The binder covered a largely helical surface of the Sporulation initiation factor Spo0A C-terminal domain-containing protein from Ruminococcus sp., where aromatic and aliphatic side chains lay among charged residues and loops. Every structure and binding outcome described here was predicted by computation, and none was measured.

Target sequence: MNTTTLITTDETLIQHISETLIELGISQKYKGFNYVKDVIYLWMNTPIESDTYKSILKIVGQKYSIGPMSVNGAIKNALDAAWFCRTVNKNHELFEYLKSNQTFPPLPSEFVVVMTALIRNGNKIE

Starting minibinder, 79 residues: MSPEKREMHRIKERLVQAAKDAGASPESVRRFSNLLQTLIAISKNLPLFLEAALDAAAVEAEDDKQFKAARELVKKPQQ

Modelled complex:
């Protein structure tokens, strides 16, 4: 197996994603919190190819009985709240990757891609 | 700057130019360029995330055509 072995357990990865979102200041009171957690989780476990993000939004939408663009909109609401209500943790080590050279707040797909990259890179076994 | 990072910046410039040539709006181009630059800063493995970045750009632009040429560059290795 590659050194990435570790898809150790679904629970461990889900918990890590959840803790990271909380540390960044994304509020659990928004529906978008659980949606973005699920989107990131699925992206971590899905081969990346054309239309992957749209397909993942569809899957999460089916889980919660809403359309894929409603999933995306709810994620946007959670991100907007974090940035405009100032709950986002500007002192978090990952914040620089979410604000630099981008319009704030980040758009949902941008946030998901960056977070997935950060989590994969941070979980890499040397 | 490491040779690996220099090569990733070359990949970024090719993809950004392909989107421009395909008619992507200045804002779509800026967001895509910024996303790629962020991914270069995070990862030694930019190619792993190119399709994800293209998906993100296409979703936010609501126009897959603007990124079709860039997507073809990702799917066809050099040679």
């Amino acid at each position: 197996m590659n050194t990435t072995t570790l898809i150790t357990t679904d629970e461990t990865l889900i918990q890590h994603i959840s803790e990271t979102l909380i540390e960044l200041g994304i509020s659990q009171k928004y529906k978008g919190f659980n949606y973005v957690k699920d989107v990131i989780y699925l992206w971590m476990n899905t081969p990346i190819e054309s239309d992957t993000y749209k397909s993942i939004l569809k899957i999460v939408g089916q889980k919660y009985s809403i359309g894929p663009m409603s999933v995306n909109g709810a994620i946007k609401n959670a991100l907007d709240a974090a940035w405009f209500c100032r709950t986002v943790n500007k002192n978090h080590e990952l914040f620089e990757y979410l604000k630099s050279n981008q319009t704030f707040p980040p758009l949902p797909s941008e946030f998901v891609v960056v977070m997935t990259a950060l989590i994969r890179n941070g979980n890499k076994i040397e | 700057m490491s040779p690996e990072k220099r090569e990733m910046h070359r990949i970024k410039e090719r993809l950004v130019q392909a989107a421009k040539d395909a008619g992507a709006s200045p804002e779509s181009v800026r967001r895509f360029s910024n996303l790629l630059q962020t991914l270069i800063a995070i990862s030694k493995n930019l190619p792993l995330f190119l399709e994800a970045a293209l998906d993100a750009a296409a979703v936010e632009a609501e126009d897959d055509k603007q990124f079709k040429a860039a997507r073809e560059l990702v799917k066809k290795p050099q040679q």

At the outset, the binder's second helix lay against target Y97, V114 and A117, while its third ran past target W43 and V113 to D51 and K54. This design served as the current lead when the trials began.

## Trial 1

With R to K at position 31, L to M at position 35, F to L at position 49 and E to L at position 51, the modelled interface deteriorated sharply. Binder R31 had formed a salt bridge with target E110, while binder L35, F49 and E51 had rested on target V113, A117 and I48, respectively. The variant could not be placed reliably, so no new contacts were available to explain the loss.

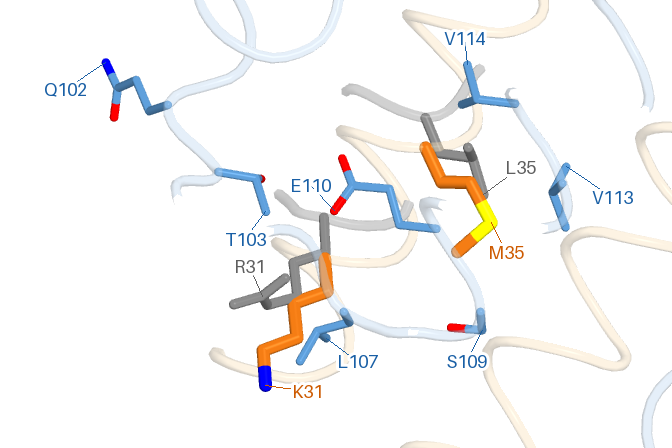
R to K at position 31 and L to M at position 35, with old side chains gray, new ones orange, and target residues including L107, E110 and V113 blue. The close-ups each come from a single predicted structure, whose polar contacts are dashed; only those that persist from model to model count as bonds in the text.

## Trial 2

Changing A to F at position 52, A to N at position 56, D to E at position 64 and K to S at position 75 gave a design far inferior by the score. Binder A52 had sat against target W43 and V113, and binder A56 against target S109. Their replacements reached further, both touching target Y53, while binder E64 preserved a salt bridge to target K54. The extra bulk may have crowded the third helix: more contact need not mean a better fit.

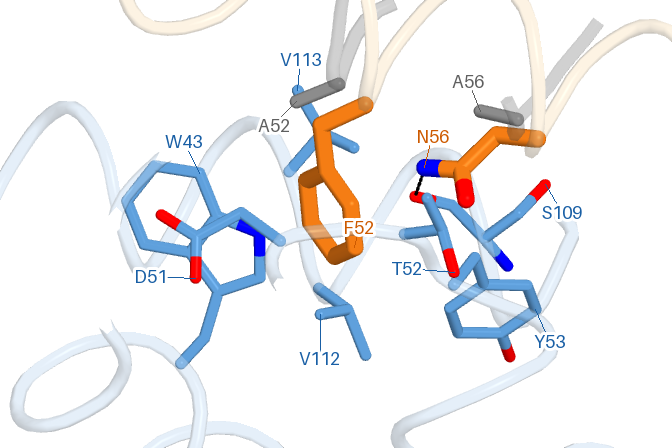
A to F at position 52 and A to N at position 56, near target W43, Y53, S109 and V113.

## Trial 3

This trial combined F to D at position 49, D to S at position 55, R to T at position 71 and K to E at position 75. The modelled interface deteriorated. Binder D49 gained a salt bridge with target R120 but lacked the ring's packing against target T116 and R120, possibly a poor exchange. Binder S55 still hydrogen-bonded to the target backbone at T52 and Y53.

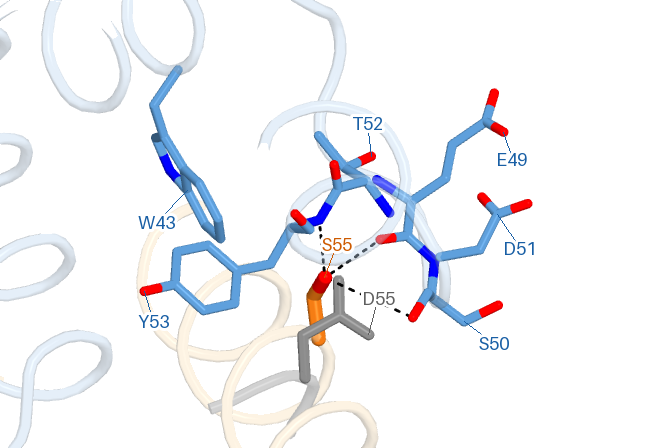
D to S at position 55, beside target S50, D51, T52 and Y53.

## Trial 4

A variant with R to A at position 31, F to Y at position 49, A to P at position 52 and D to E at position 64 was inferior by the score. Binder A31 gave up the salt bridge to target E110, and binder Y49 and P52 touched target I48 while losing target R120 and V113, respectively. Proline, lacking a backbone amide hydrogen, may also have disturbed the third helix.

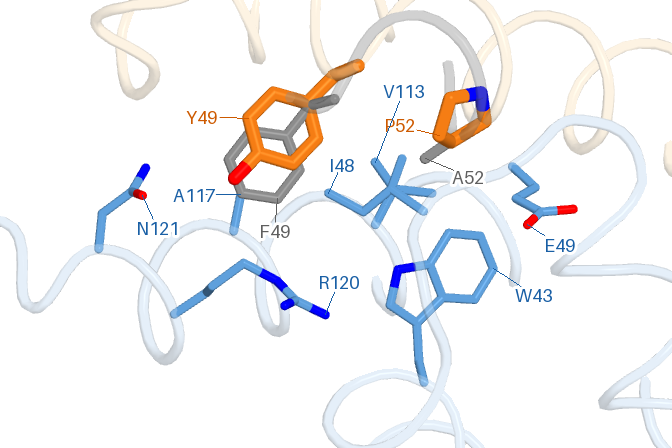
F to Y at position 49 and A to P at position 52, with target W43, I48 and A117.

## Trial 5

With E to S at position 13 and R to E at position 30, the modelled interface improved. Binder R30 had made no lasting contact, whereas E30 lay against target F104, as its binder neighbour R31 now did too. Position 13 stayed out of contact. The new packing may have outweighed the loss of binder D64's salt bridge to target K54, though neither change was tested alone. Both were carried forward in the current lead.

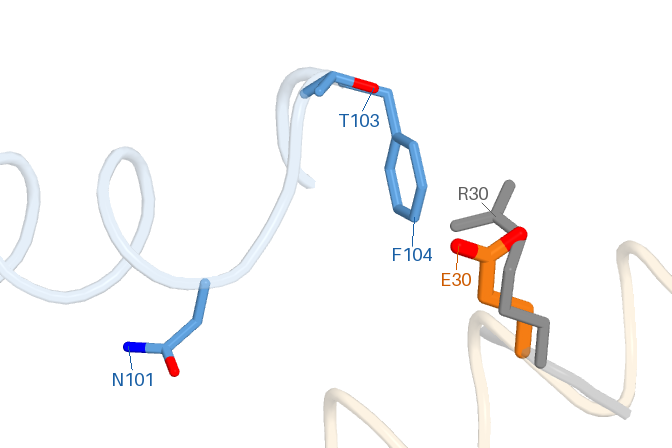
R to E at position 30, near target N101, T103 and F104.

## Trial 6

Changing N to H at position 34 and A to Y at position 53 made the modelled interface deteriorate greatly. Both original residues had only grazed the target. Binder H34 now hydrogen-bonded to the backbone of target K99, and binder Y53 pressed against target S109, E110 and V113. The binder shifted, perhaps to accommodate the rings, and its A41 lost a backbone hydrogen bond with target E126.

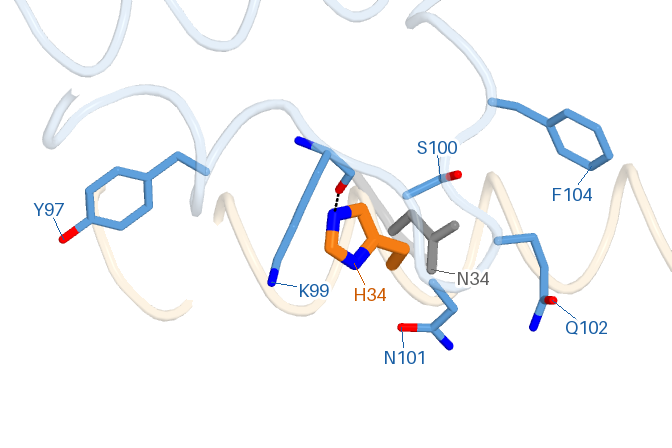
N to H at position 34, with target K99, S100, N101 and Q102.

## Trial 7

The pairing of E to Q at position 30 and Q to E at position 37 was inferior by the score. Binder Q30 did not keep glutamate's contact with target F104, and binder E37 lost a faint contact with target Y97. This was consistent with a useful role for the F104 contact, without isolating it.

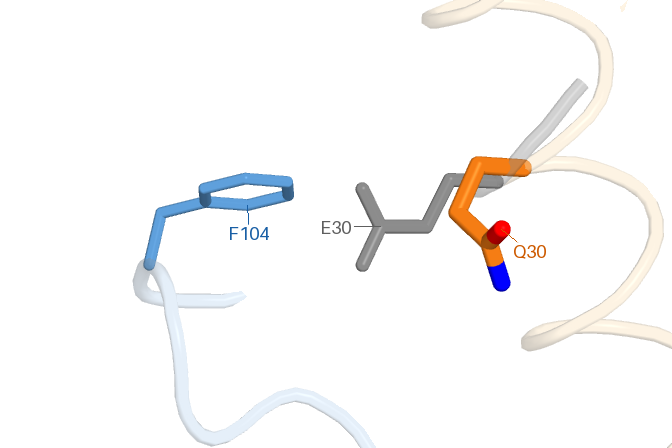
E to Q at position 30, beside target F104.

## Trial 8

After I to W at position 42 and F to L at position 49, the design was far inferior by the score. Binder I42 had fitted against target A117, L118 and N121. Tryptophan reached toward target E93 and L94, losing the backbone hydrogen bond to N121. Of phenylalanine's partners, binder L49 retained only target A117. Both changes preserved hydrophobic character, which suggested that shape mattered too.

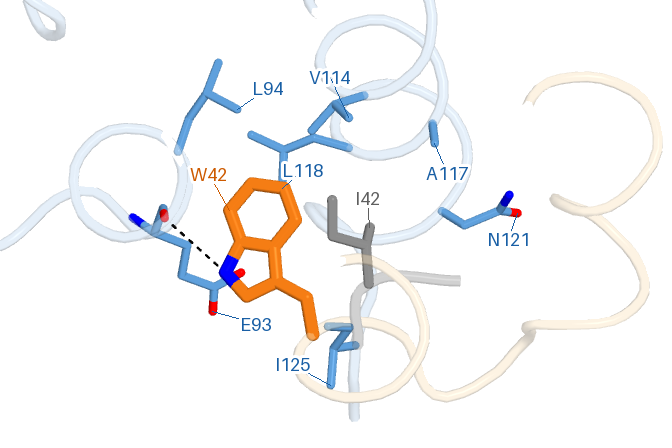
I to W at position 42, among target L94, A117, L118 and N121.

## Trial 9

With T to P at position 38 and D to E at position 55, the modelled interface deteriorated markedly. Binder T38 had contacted target Y97, L98 and V114, but proline kept only Y97. The longer E55 moved its hydrogen bonds along the target backbone to Y53 and K54, and the binder shifted. Distortion of the second helix by proline was a plausible contributor.

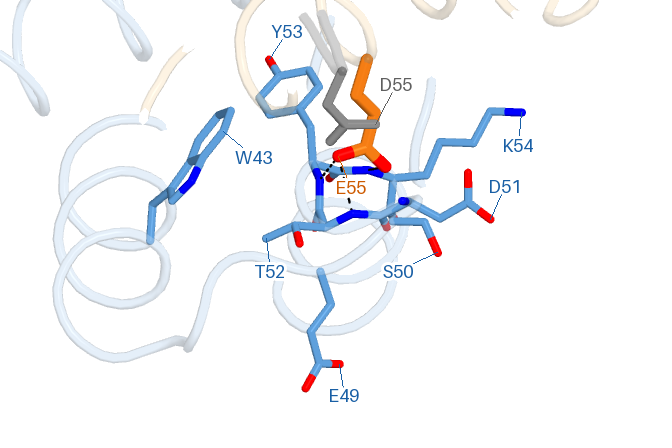
D to E at position 55, with target D51, T52, Y53 and K54.

## Trial 10

The changes were M to P at position 1, L to T at position 35, K to P at position 65 and P to L at position 77, and the result was superior by the score. Only position 35 touched the target: leucine had leaned on target E110, whereas threonine merely brushed target Q102, E110 and V114.

The binder settled differently, giving up target F104. Its K44 and L48 engaged target N121, and its D55 now hydrogen-bonded to target W43 and paired with target R120. The smaller residue at position 35 may have allowed this rearrangement, but the changed residues' own contacts did not explain the gain. All four changes passed into the current lead.

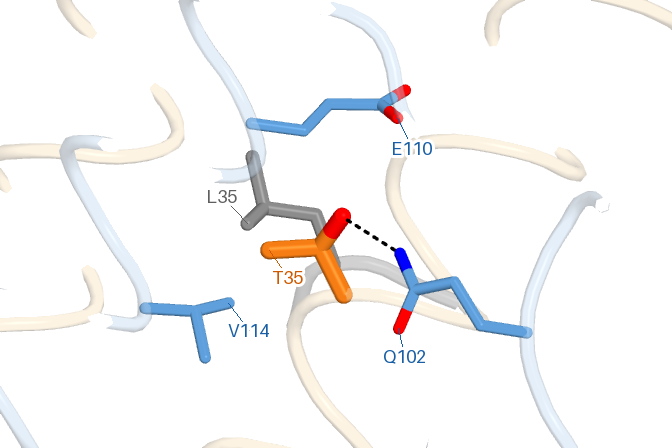
L to T at position 35, near target Q102, E110 and V114.

## Trial 11

Combining T to D at position 35, Q to N at position 37, A to Y at position 41 and D to A at position 55 left the design far inferior by the score. No dependable binding arrangement emerged. Alanine could not reproduce binder D55's polar bonds to target W43 and R120, and tyrosine may have been too large where binder A41 had met target Y97.

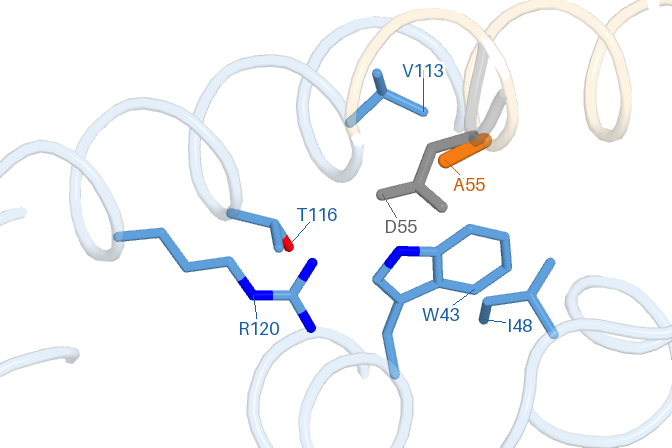
D to A at position 55, laid onto the earlier design's pose, with target W43, V113 and R120.

## Trial 12

Following E to F at position 62 and D to Y at position 63, the modelled interface deteriorated. Binder E62, near the end of the third helix, had hydrogen-bonded to the backbone of target T52, Y53 and K54, and binder D63 had formed a salt bridge with K54. Phenylalanine simply rested on that lysine, and tyrosine skimmed target N72 and S109. This patch probably suited carboxylates, which can both accept backbone hydrogen bonds and pair with a positive charge.

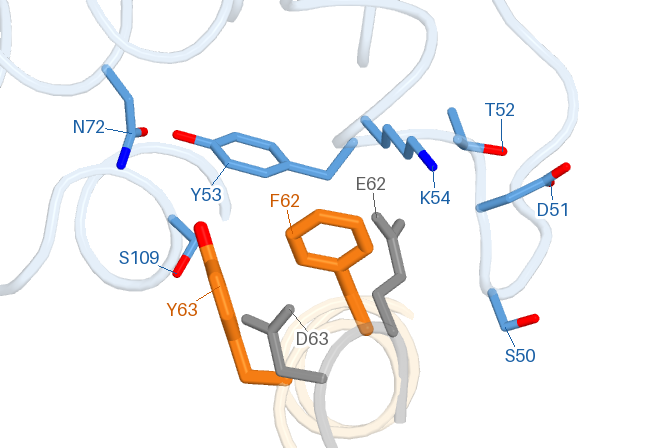
E to F at position 62 and D to Y at position 63, near target T52, Y53, K54 and N72.

## Trial 13

A design carrying N to D at position 34, V to L at position 59, E to D at position 62 and R to M at position 71 was inferior by the score. Binder D34 lost contact with target Q102, binder L59 with target W43, and binder D62 with the backbone of target T52. Binder M71 gained target E49 and S50 in a shifted arrangement. Even conservative changes in side-chain length may have upset the fit of the third helix.

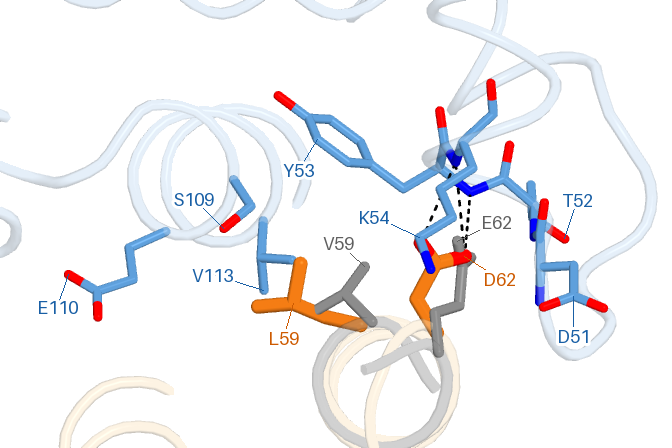
E to D at position 62 and V to L at position 59, with target T52, K54, S109 and V113.

## Trial 14

When L to T at position 48 accompanied D to W at position 55, the modelled interface deteriorated. Binder T48 scarcely reached target N121, on which leucine had rested. Binder W55 spread across target W43, I48, V113, T116, A117 and R120, but lost aspartate's hydrogen bond and salt bridge. The broader packing apparently did not repay the combined losses.

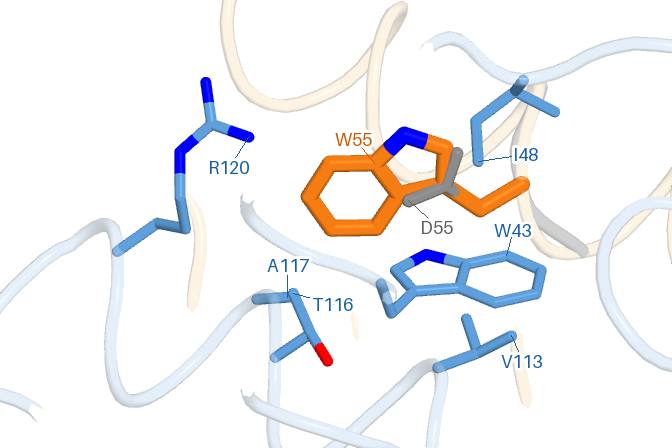
D to W at position 55, among target W43, I48, V113 and R120.

## Trial 15

With Q to K at position 37, D to E at position 55, D to E at position 64 and R to L at position 71, the design was roughly equivalent by the score. Binder E55 kept both the hydrogen bond to target W43 and the salt bridge to target R120, suggesting that either acid could serve in this arrangement. Binder K37 added a hydrogen bond to target N101, while positions 64 and 71 made little or no contact. The current lead was retained.

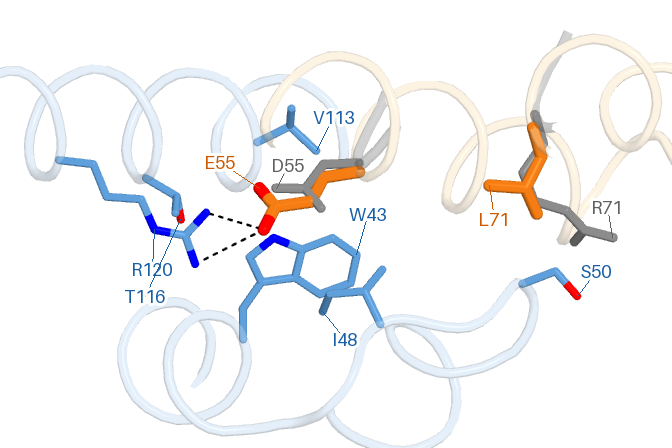
D to E at position 55 and R to L at position 71, with target W43, S50 and R120.

## Trial 16

Changing L to E at position 39 and A to V at position 41 caused the modelled interface to deteriorate severely. Binder L39 had lain against target V114, and binder A41 had touched target Y97 while sharing a backbone hydrogen bond with target E126. The variant's placement was too uncertain to interpret. A charge on a nonpolar surface, a branched side chain in a tight space, or both could have been responsible.

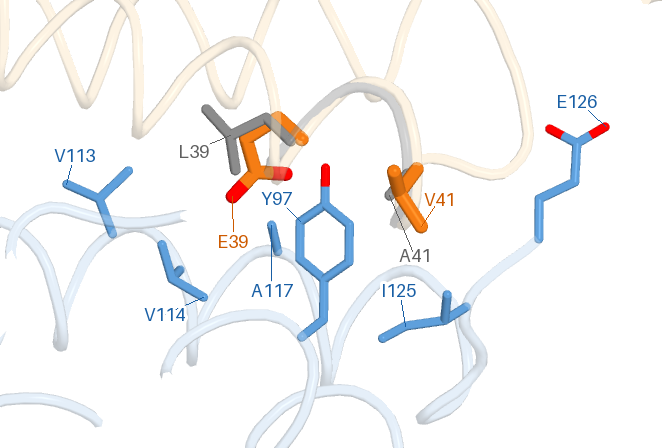
A to V at position 41 and L to E at position 39, laid onto the earlier design's pose, with target Y97, V114 and E126.

## Trial 17

The set of Q to I at position 37, A to Y at position 41, S to Y at position 43 and D to I at position 55 was far inferior by the score, and yielded no trustworthy complex. Binder Q37 and S43 had made only glancing contacts. As in trial 11, the likelier causes were added bulk beside target Y97 and removal of the acid facing target W43 and R120, but the two could not be separated.

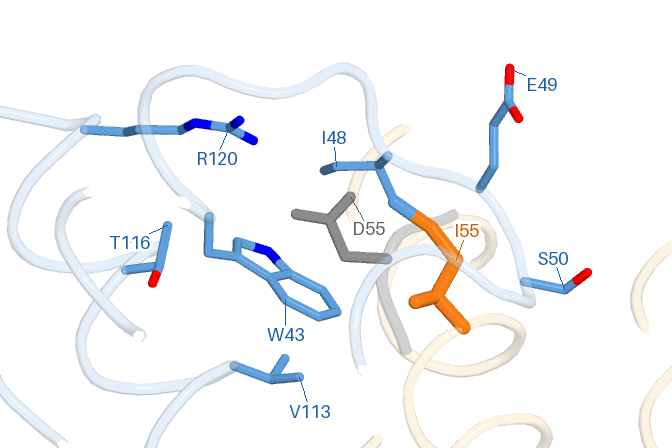
D to I at position 55, near target W43, V113 and R120.

## Trial 18

After K to R at position 5, A to P at position 41, I to G at position 42 and E to D at position 60, the modelled interface deteriorated steeply, with no well-defined position for the binder. Glycine removed the side chain that had met target L94, A117 and N121. Adjacent proline and glycine may also have destabilised the end of the second helix and its backbone bond to target E126.

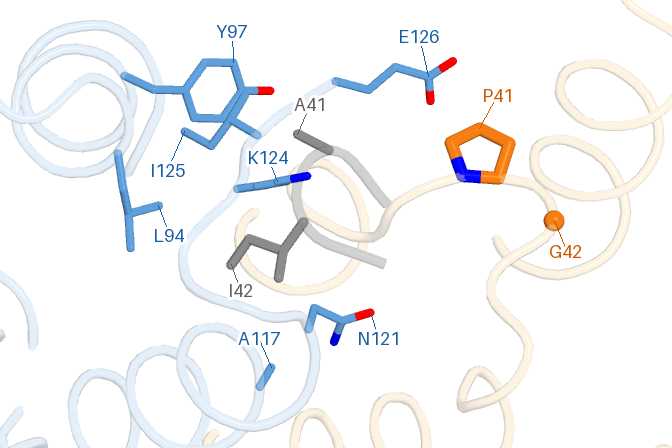
I to G at position 42 and A to P at position 41, laid onto the earlier design's pose, with target L94, Y97, N121 and E126.

## The resulting design

The best design overall came from trial 10 and included both changes from trial 5. It was far superior to the start by the score, and its interface was predicted with confidence.

Final sequence: PSPEKREMHRIKSRLVQAAKDAGASPESVERFSNTLQTLIAISKNLPLFLEAALDAAAVEAEDDPQFKAARELVKKLQQ

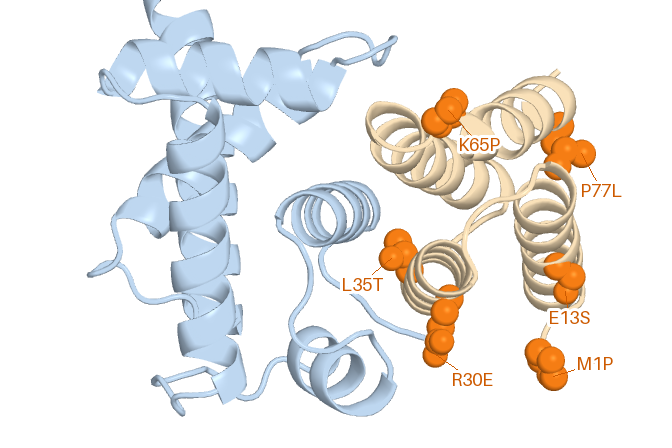
The whole final complex, with the target pale blue, the binder pale orange, and side chains that differ from the start as orange spheres.

Along the binder's second helix, the predictions favored compact or aliphatic side chains: T38 and L39 against target V114, a small A41 beside target Y97, and I42 against target L94, A117 and N121. Binder R31 supplied a positive charge for target E110. Along the third helix, they favored aliphatic L48 and V59 against target N121 and W43, respectively, an acid at position 55 for target W43 and R120, and acids at positions 62 and 63 for target K54 and the backbone beside it.

The predictions disfavored designs with proline within the contacting helices, bulky replacements for the alanines at positions 41, 52 and 53, a charge at position 39, or nonpolar and aromatic residues in place of those acids. Because every trial combined changes, these preferences remained inferences, but together they pointed to close fit and well-placed polar bonds over sheer extent of contact.